# Fitting a minibinder to a Cyclobacteriaceae porin

How can a small helical protein hold on to a surface that mixes greasy side chains with charged ones? The site on this porin, from a Cyclobacteriaceae bacterium, is made mostly of strands and loops, where leucines, valines and tyrosines lie among aspartates and arginines. A binder has to cover the nonpolar patches while giving the polar groups partners that make up for the water they lose.

Target sequence: MKKQFLRFIVVGVFLLNTYNLFGQGTIGTERPTVSTSSHTIAKNAFQFEQGFTYMNNDLLYDGLFRLAVSERGEIRLLTNYVDNSTYWGAKVNFLKQNDYDPGISMQATFGGFSNLVDFRVSWAQKINEKVNSTLNIGKGLNYYVVLAVGYGFNEKTGVFVEGYYDDDLQQFDAGATYLINSETQVDISGGIQTGGRAYISVGVSRRLLFKDSVE

Starting binder, 69 residues: DSEDELEEAVVDEFEAFATVSNYRRYKAYRKAYRRLKKGGSAEDAAIVEEMRQTKSYRKVLRKVEEALQ

Computed backbone of the complex, before any changes:
């Protein structure tokens, strides 16, 4: 079983990195992983990532909205449409991933006006031409680590496996991403958690580029 | 009941802290809690008891109690 999962390792982040080596190309998403990439969205871009998750006879519906504020910075809005809850955040890229040089970013998320609810550092490392890994170390209620390893089948399709750990929760998940075009991606994933709970999630993500660059 | 009000505040605060890290699990706790208050099932009760045993629950409980002083 583990060897078969390794054959289906996916790099949503890796596919993004592969296509975006020169600062343009395809959409890069954070869906469907728990981990976040080392990248911010493209300059002059707005991006949304929407998802449905079925777990324990409950349907969850959430959205992530990302707005570029520079080449290395983005503002984020996370919402859960079922509960009408909203969080805002910021992500900053400190080191752009380039070939076998790692990428590093930091991200903070706030509830309400200034209540910090999550902070993390993302580290991305290319393993070989088809395999990329992403490690997040962070703190929400507990310190946590999450590791994703991905594999690019081709220019449009990637798969991944991912493990998450904190003192209260362990989770393993896997999934696939597909680029409909350079600005639109769909995804499917599933996972299992401590306590025996499982989920399936599907999502769609789209990048919108603004025409009025002052470059 | 004051104990019910305290626990409801803890459950709501859970969502504020937990959602971004891995919100799917913490959403399961909140949803099970609300179903249990409306009668619920044995499964809902088991999920809520699992919640009460977490380190995260104790951290949030402490924060809510301090805020009420």
């Amino acid at each position: 079983m583990k060897k078969q999962f390794l054959r289906f390792i996916v790099v949503g982040v890796f596919l993004l990195n592969t296509y975006n080596l020169f600062g343009q190309g395809t959409i890069g998403t954070e869906r469907p992983t728990v981990s976040t990439s080392s990248h911010t969205i493209a300059k002059n871009a707005f991006q949304f990532e929407q998802g449905f998750t079925y777990m324990n006879n409950d349907l969850l519906y959430d959205g992530l909205f990302r707005l570029a504020v520079s080449e290395r910075g983005e503002i984020r809005l996370l919402t859960n449409y079922v509960d009408n809850s909203t969080y805002w955040g910021a992500k900053v890229n400190f080191l752009k991933q380039n070939d076998y040089d790692p990428g590093i970013s930091m991200q903070a998320t706030f509830g309400g006006f200034s209540n910090l609810v999550d902070f993390r550092v993302s580290w991305a490392q290319k393993i070989n031409e088809k395999v990329n890994s992403t490690l997040n170390i962070g703190k929400g209620l507990n310190y946590y680590v999450v590791l994703a390893v991905g594999y690019g089948f081709n220019e449009k399709t990637g798969v991944f496996v991912e493990g998450y750990y904190d003192d209260d929760l362990q989770q393993f998940d896997a999934g696939a991403t597909y680029l409909i075009n350079s600005e639109t991606q769909v995804d499917i994933s599933g996972g299992i958690q401590t306590g025996g709970r499982a989920y399936i999630s599907v999502g769609v993500s789209r990048r919108l580029l603004f025409k009025d660059s002052v470059e | 009941d004051s104990e019910d009000e305290l626990e409801e505040a803890v459950v709501d605060e859970f969502e504020a802290f937990a959602t971004v890290s891995n919100y799917r699990r913490y959403k399961a706790y909140r949803k099970a809690y609300r179903r249990l208050k409306k009668g619920g099932s044995a499964e809902d009760a088991a999920i809520v008891e699992e919640m009460r045993q977490t380190k995260s629950y104790r951290k949030v409980l402490r924060k809510v109690e301090e805020a009420l002083q």

All structures and binding outcomes here come from computation, not from measurement. Each variant is built on the best design so far and compared with it, and every change is in the binder.

## 1. Glu15Leu and Lys55Pro

What happens when a loop glutamate becomes leucine and a lysine in helix 4 becomes proline?

Prediction: The pair is predicted to weaken binding, and no reliable pose emerges. In the starting design, Glu15 hydrogen-bonds through its backbone to the target's Tyr87, though it lies near the like-charged target Asp83. Lys55 forms a salt bridge with the target's Asp167 and a backbone hydrogen bond to its Asp168. Proline has neither a charge nor a backbone NH, which could explain the loss, but the leucine may contribute too. Neither change is kept.

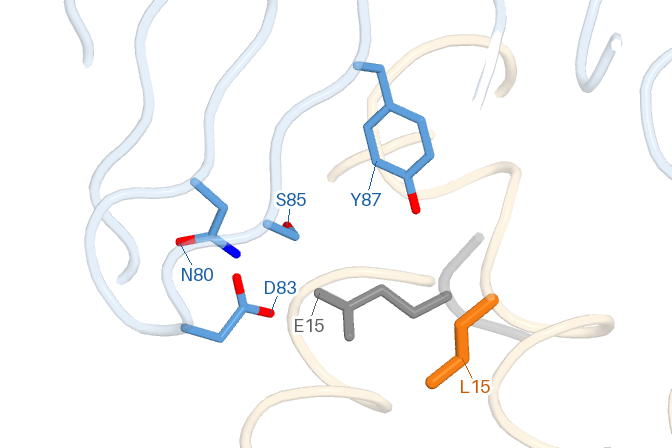
Glu15Leu near the target's Asp83, Ser85 and Tyr87, with the old side chain in gray, the new one in orange and target residues in blue. The close-ups each come from a single predicted structure, whose polar contacts are dashed; some don't hold up in repeat predictions, and the text doesn't count them.

## 2. Asn22Lys and Arg25Phe

How does helix 2 respond to gaining a positive charge at one position and trading one for a ring at another?

Prediction: Binding is predicted to stay about the same. Asn22 rests against the target's Tyr164, whereas Lys22 forms a salt bridge with the target's Glu30. Phe25 removes the like-charge pairing with target Arg197 and packs against that residue and Leu169, but it gives up the arginine's hydrogen bond to the backbone of target Asp168. Gains and losses may cancel, and the starting design stays.

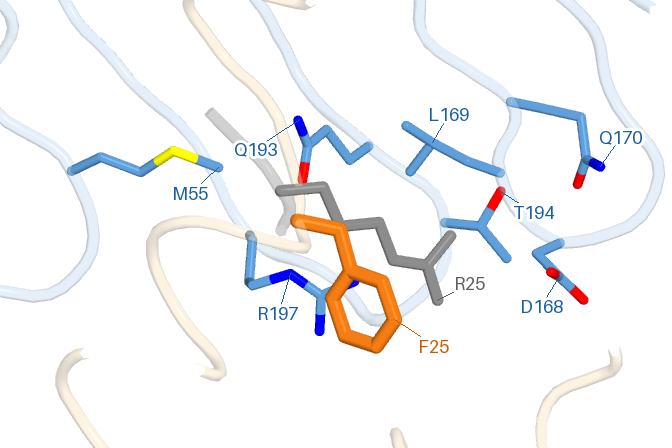
Arg25Phe beside the target's Asp168, Leu169 and Arg197.

## 3. Ala16Pro and Asn22Tyr

What comes of a proline in the loop before helix 2, together with a tyrosine in that helix?

Prediction: The score is essentially unchanged. Ala16 only grazes the target, while Pro16 makes a backbone hydrogen bond to target Tyr87. Tyr22 lies against the target's Tyr144 as well as its Tyr164. Elsewhere, the binder's Tyr23 loses its packing on target Asp62, and the binder's Val60 leaves target Leu141, perhaps offsetting the new contacts. The changes are set aside.

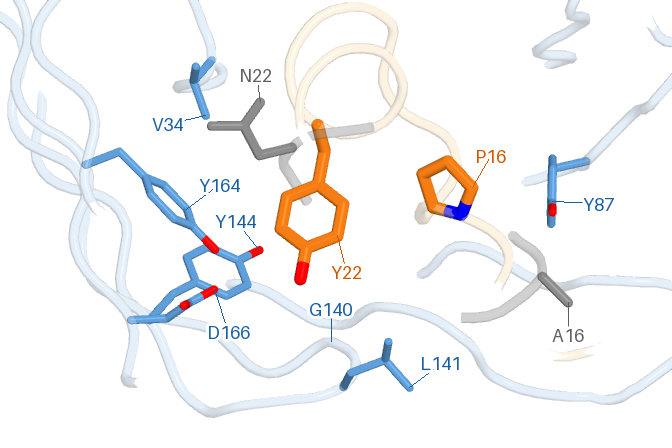
Asn22Tyr and Ala16Pro with the target's Tyr87, Tyr144 and Tyr164.

## 4. Ala18Ser and Arg24Lys

What is the effect of adding a hydroxyl in the loop and swapping one basic residue for another in helix 2?

Prediction: This variant is predicted to bind about as well as the starting design. Ala18 has only a faint contact with target Leu141, and Ser18 has no consistent partner. Lys24 retains the arginine's packing against the target's Thr53, Met55 and Tyr199 and adds target Leu60. It loses the hydrogen bond to Thr53, but also the closeness to the target's positive Arg31. A long, basic side chain seems to serve in either form. Neither change is carried forward.

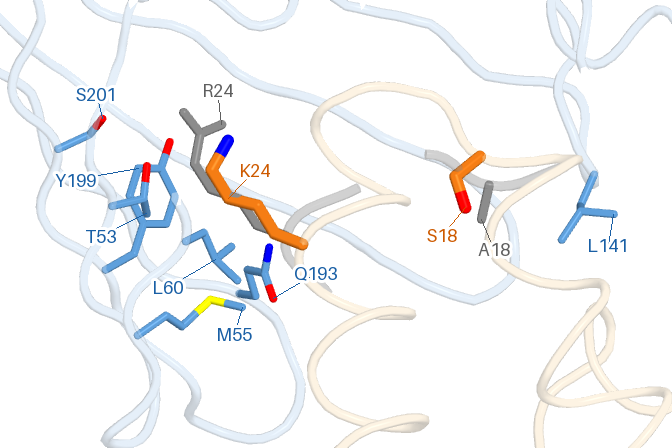
Arg24Lys and Ala18Ser with the target's Thr53, Met55, Leu60, Leu141 and Tyr199.

## 5. Phe14His and Glu50Asp

What follows from a more polar ring in the loop and a shorter acid in helix 3?

Prediction: The pair is predicted to strengthen binding greatly, and the binder shifts on the target. Phe14 lies against target Leu141, but His14 sits on target Ser85 and makes a backbone hydrogen bond to target Tyr87. Asp50 preserves the salt bridge to the target's Arg197.

In the new pose, the binder's Glu15 moves clear of target Asp83 and hydrogen-bonds to the backbone of target Gly112, while the binder's Ala18 settles onto target Tyr87 and Val117. A better-seated loop is a plausible reason for the gain, although neither change can be credited alone. Both are kept, making this the best design so far.

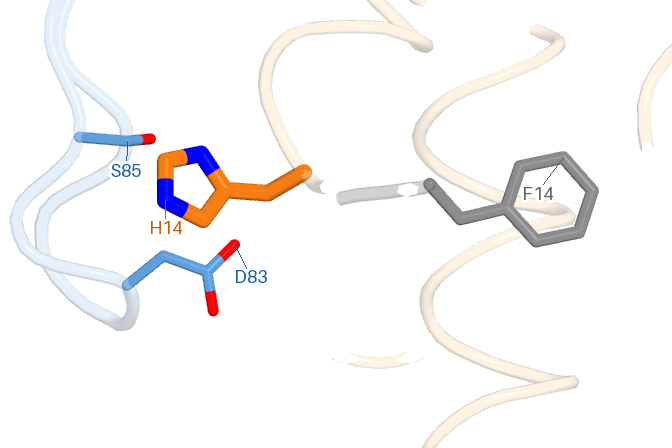
Phe14His near the target's Asp83 and Ser85, with the old binder laid onto the new pose.

## 6. Arg24Gln

What does a neutral amide do in place of this helix 2 arginine?

Prediction: The variant is predicted to bind much worse, and the modelling finds no dependable placement. Arg24 lies against the target's Thr53, Met55 and Tyr199 and hydrogen-bonds to Tyr199. Glutamine would relieve the repulsion from target Arg31, but it is shorter and uncharged. Since lysine was tolerated in variant 4, length, positive charge or both probably matter. Arg24 stays.

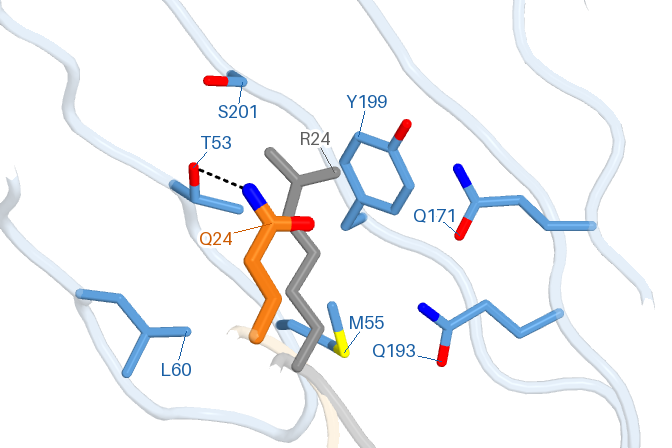
Arg24Gln among the target's Thr53, Met55 and Tyr199.

## 7. Lys55Arg

How does the design fare when this helix 4 lysine becomes arginine?

Prediction: It is far inferior by the score, with no convincing pose. Lys55 makes a salt bridge to target Asp167 and a backbone hydrogen bond to target Asp168. Arginine could in principle do both, so the contacts do not explain the result. The change is dropped.

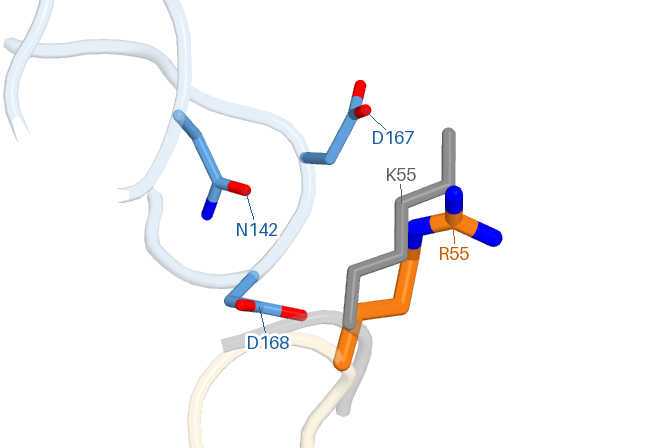
Lys55Arg next to the target's Asn142, Asp167 and Asp168.

## 8. Lys59Tyr

What about an aromatic side chain one turn further along helix 4?

Prediction: The change is predicted to weaken binding sharply, and the binder's position becomes uncertain. Lys59 hydrogen-bonds to the target's Asn142 and to the backbone of its Leu141. A flexible chain tipped with an amine suits such acceptors, and a rigid tyrosine ring probably cannot reach them in the same way. Lys59 is retained.

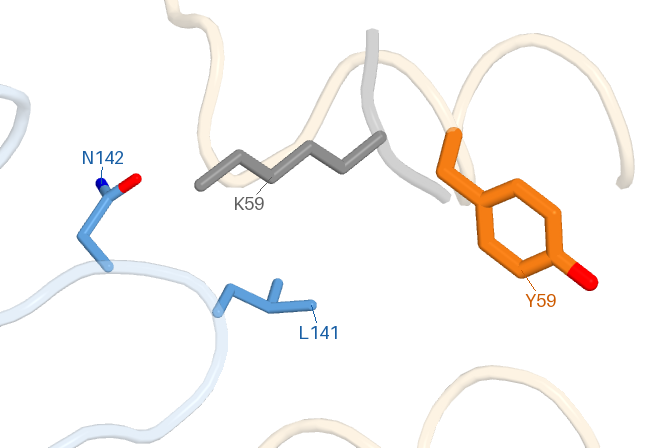
Lys59Tyr beside the target's Leu141 and Asn142.

## 9. Ser21Pro

What happens when a serine near the start of helix 2 becomes proline?

Prediction: This variant is predicted to bind better. Ser21 touches target Tyr164 and hydrogen-bonds to target Gln171. Pro21 gives up that bond but packs against the target's Val34, Tyr164 and Gln171, and the backbone hydrogen bond to target Gln193 survives.

Proline is often comfortable in the first turn of a helix, where its missing NH costs little. Its ring may both steady the backbone and fill this spot, outweighing losses such as the packing of the binder's Val20 on target Val34. The binder's Arg24 also moves away from target Arg31. Pro21 joins the best design so far.

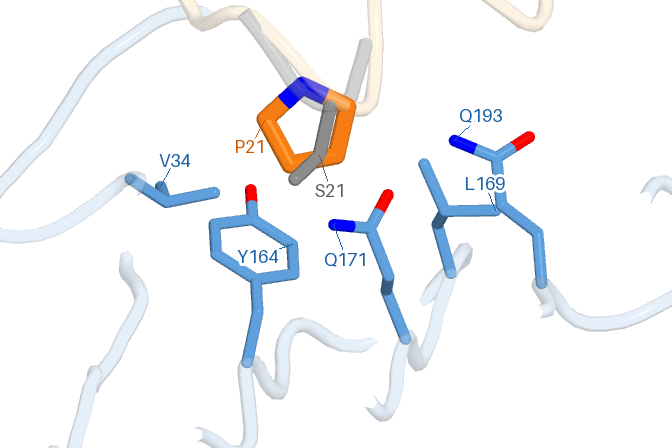
Ser21Pro among the target's Val34, Tyr164, Gln171 and Gln193.

## 10. Glu15Asp and Thr54Val

What results from shortening an acid in one loop and removing a hydroxyl in another?

Prediction: Binding is predicted to be much weaker, and no trustworthy pose is found. Glu15 lies along target Tyr87 and reaches the backbone of target Gly112, which the shorter aspartate may be unable to do. Thr54 rests on target Asp168, where valine would put a wholly nonpolar group beside a charge. Either could be responsible, and both are discarded.

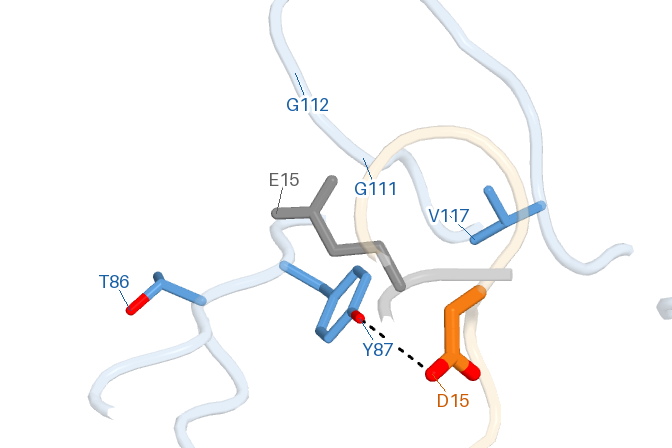
Glu15Asp near the target's Tyr87, Gly111 and Gly112.

## 11. Ala18Arg and Arg24Gln

What if the binder gains an arginine in the loop while losing one from helix 2?

Prediction: The variant is predicted to bind far worse. Ala18 fits against target Tyr87 and Val117, whereas the bulky Arg18 contacts target Val117 and Asp118 without forming a salt bridge. Gln24 touches the target's Met55 and Leu60 but loses both the packing and the hydrogen bond with its Tyr199. The binder's Glu15 also loses its backbone bond to target Tyr87. Arg24Gln did badly alone in variant 6, so the effect of Arg18 remains unclear. Neither is kept.

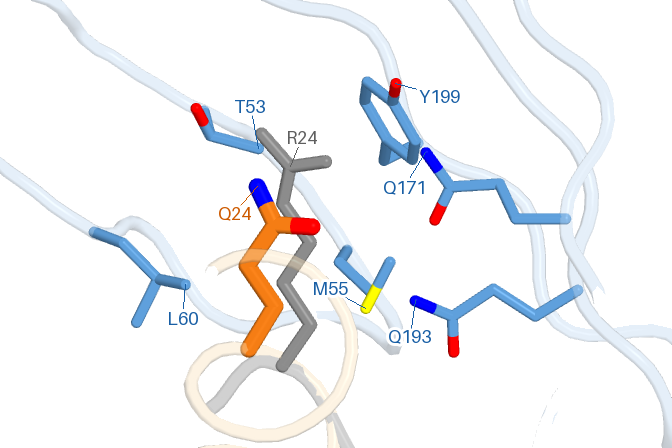
Arg24Gln with the target's Met55, Leu60 and Tyr199.

## 12. Lys55Leu and Ser56Tyr

How does helix 4 respond to a leucine and a tyrosine side by side?

Prediction: The pair is predicted to weaken binding substantially. Both positions keep their backbone hydrogen bonds to target Asp168, but Leu55 cannot form the salt bridge with target Asp167. Tyr56 still touches target Leu141, yet lacks the serine's side-chain hydrogen bonds to target Asn142 and Asp168. This acidic target loop appears to need polar partners, though the blame cannot be divided between the changes. Both are left behind.

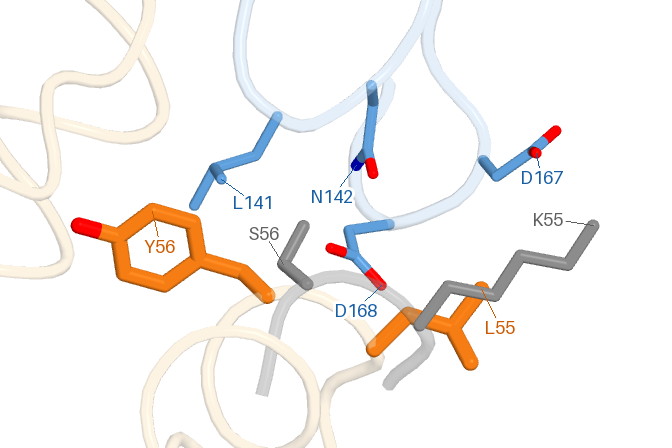
Ser56Tyr and Lys55Leu against the target's Leu141, Asn142, Asp167 and Asp168.

## 13. Thr19Arg

What does a long, basic side chain do in place of this loop threonine?

Prediction: The variant is much inferior by the score, and the pose shifts. Thr19 hydrogen-bonds to target Asp118 and packs against target Tyr164. Arg19 instead forms a salt bridge with the target's Glu30 and a hydrogen bond to the backbone of its Thr33, close to the like-charged target Arg76. Meanwhile the binder's His14, Glu15 and Phe17 lose contacts with target Ser85, Tyr87 and Leu141, respectively. Arginine is probably too large for the threonine's place, and the new salt bridge does not appear to repay the disruption. Thr19 stays.

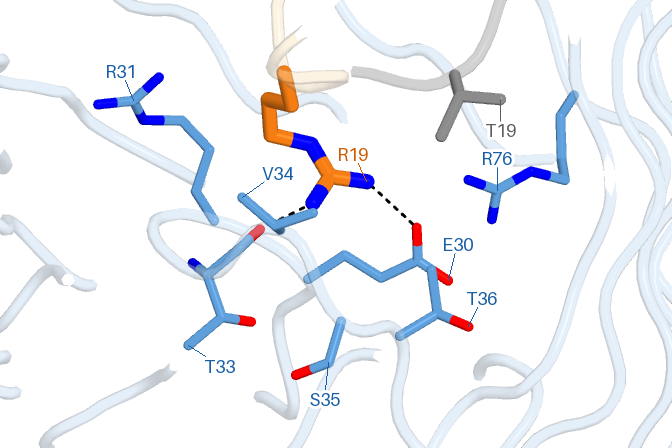
Thr19Arg near the target's Glu30, Arg31, Thr33 and Arg76, with the old binder laid onto the new pose.

## 14. Lys55Arg

What does this substitution do now that the binder carries Pro21?

Prediction: Predicted binding hardly changes. Arg55 keeps the salt bridge to target Asp167 and the backbone bond to target Asp168, and adds packing against Asp167. The same change fared very poorly in variant 7, so its effect may depend on the rest of the binder, or the earlier result may reflect uncertainty in the modelling. With nothing gained, Lys55 remains.

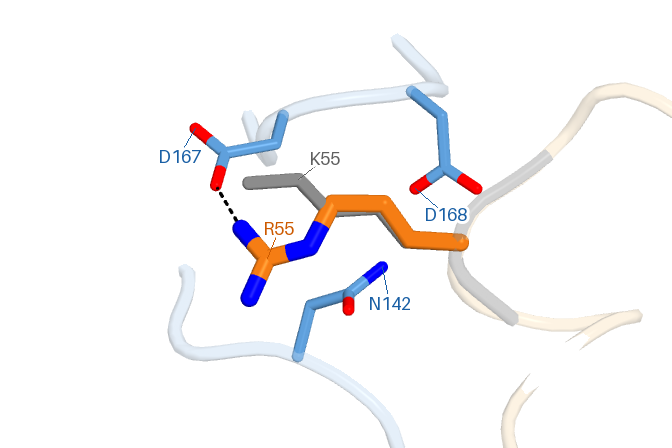
Lys55Arg with the target's Asn142, Asp167 and Asp168.

## 15. Phe17Tyr and Lys27Arg

What comes of adding a hydroxyl to a loop ring and exchanging a helix 2 lysine for arginine?

Prediction: This variant is superior by the score. Tyr17 packs against target Leu141 just as phenylalanine does. Lys27 has a salt bridge to target Asp83, whereas Arg27 pairs with both Asp58 and Asp83 of the target while still lying on its Leu60. The broad guanidinium group is well suited to spanning neighbouring acids and may explain the gain, but it is not tested apart from Tyr17. The binder's His14 loses its backbone bond to target Tyr87. Both changes enter the best design so far.

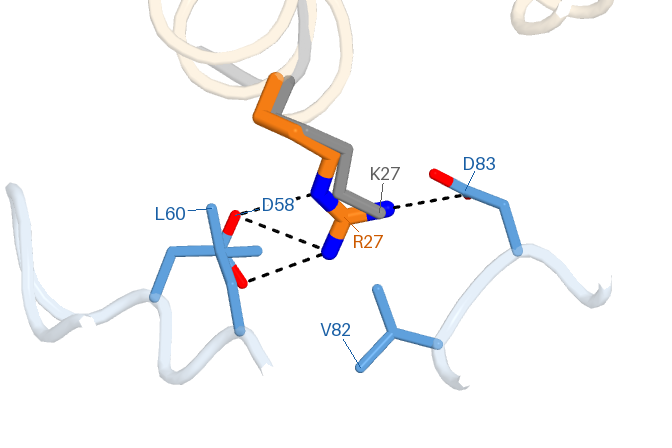
Lys27Arg among the target's Asp58, Leu60 and Asp83.

## 16. Thr19Asp and Lys55Arg

What happens when an acid in the loop accompanies arginine in helix 4?

Prediction: The design is predicted to bind far worse, with no reliable pose. Thr19 hydrogen-bonds to target Asp118 and lies against target Tyr144 and Tyr164, so aspartate would probably set one negative charge against another. Arginine can preserve the contacts of Lys55 with target Asp167 and Asp168, but its mixed history means it cannot be ruled out as a cause. Neither change is kept.

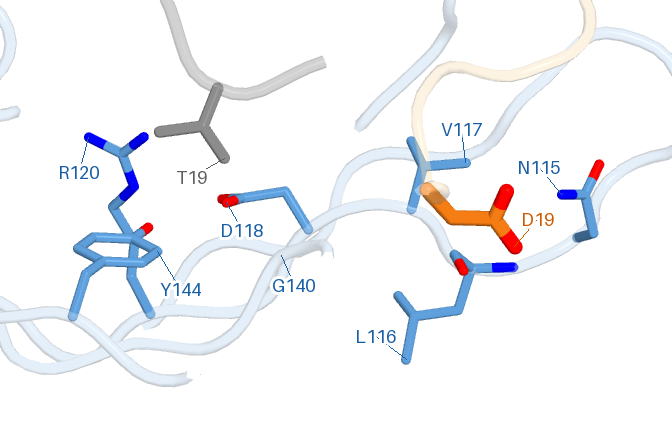
Thr19Asp near the target's Asp118, Arg120 and Tyr144, with the variant laid onto the earlier design's pose.

## The resulting design

The best design overall is variant 15, which carries Phe14His, Phe17Tyr, Ser21Pro, Lys27Arg and Glu50Asp. It is predicted to bind far better than the starting design, and its interface is modelled with confidence.

Final sequence: DSEDELEEAVVDEHEAYATVPNYRRYRAYRKAYRRLKKGGSAEDAAIVEDMRQTKSYRKVLRKVEEALQ

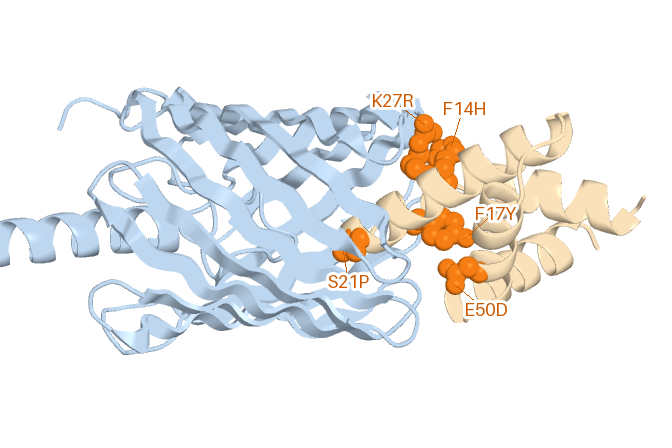
The whole final complex, with the target in pale blue, the binder in pale orange and the side chains that differ from the start as orange spheres.

## What this target wants from a binder

In the binder's loop before helix 2, the predictions favor His14 against target Ser85, Glu15 reaching target Gly112, a ring at position 17 on target Leu141, and Ala18 on target Tyr87 and Val117. These preferences rest on paired changes and modelled contacts. Position 19 appears to need a small, neutral hydrogen-bonding residue, such as threonine, for target Asp118.

In helix 2, they favor Pro21 against the target's Val34 and Tyr164, a long basic residue at position 24 over its Met55 and Tyr199, and Arg27 between its Asp58 and Asp83. Positions 22 and 25 seem more permissive. In helix 4, they favor Lys55, Ser56 and Lys59 as polar partners for the target's Leu141 backbone, Asn142, Asp167 and Asp168.

The predictions argue against arginine at binder position 19, glutamine at 24 and tyrosine at 59. Less certainly, they discourage an acid at 19, a shorter acid at 15, and nonpolar or bulky replacements at 54 to 56 that give up polar partners for the target's acidic loop.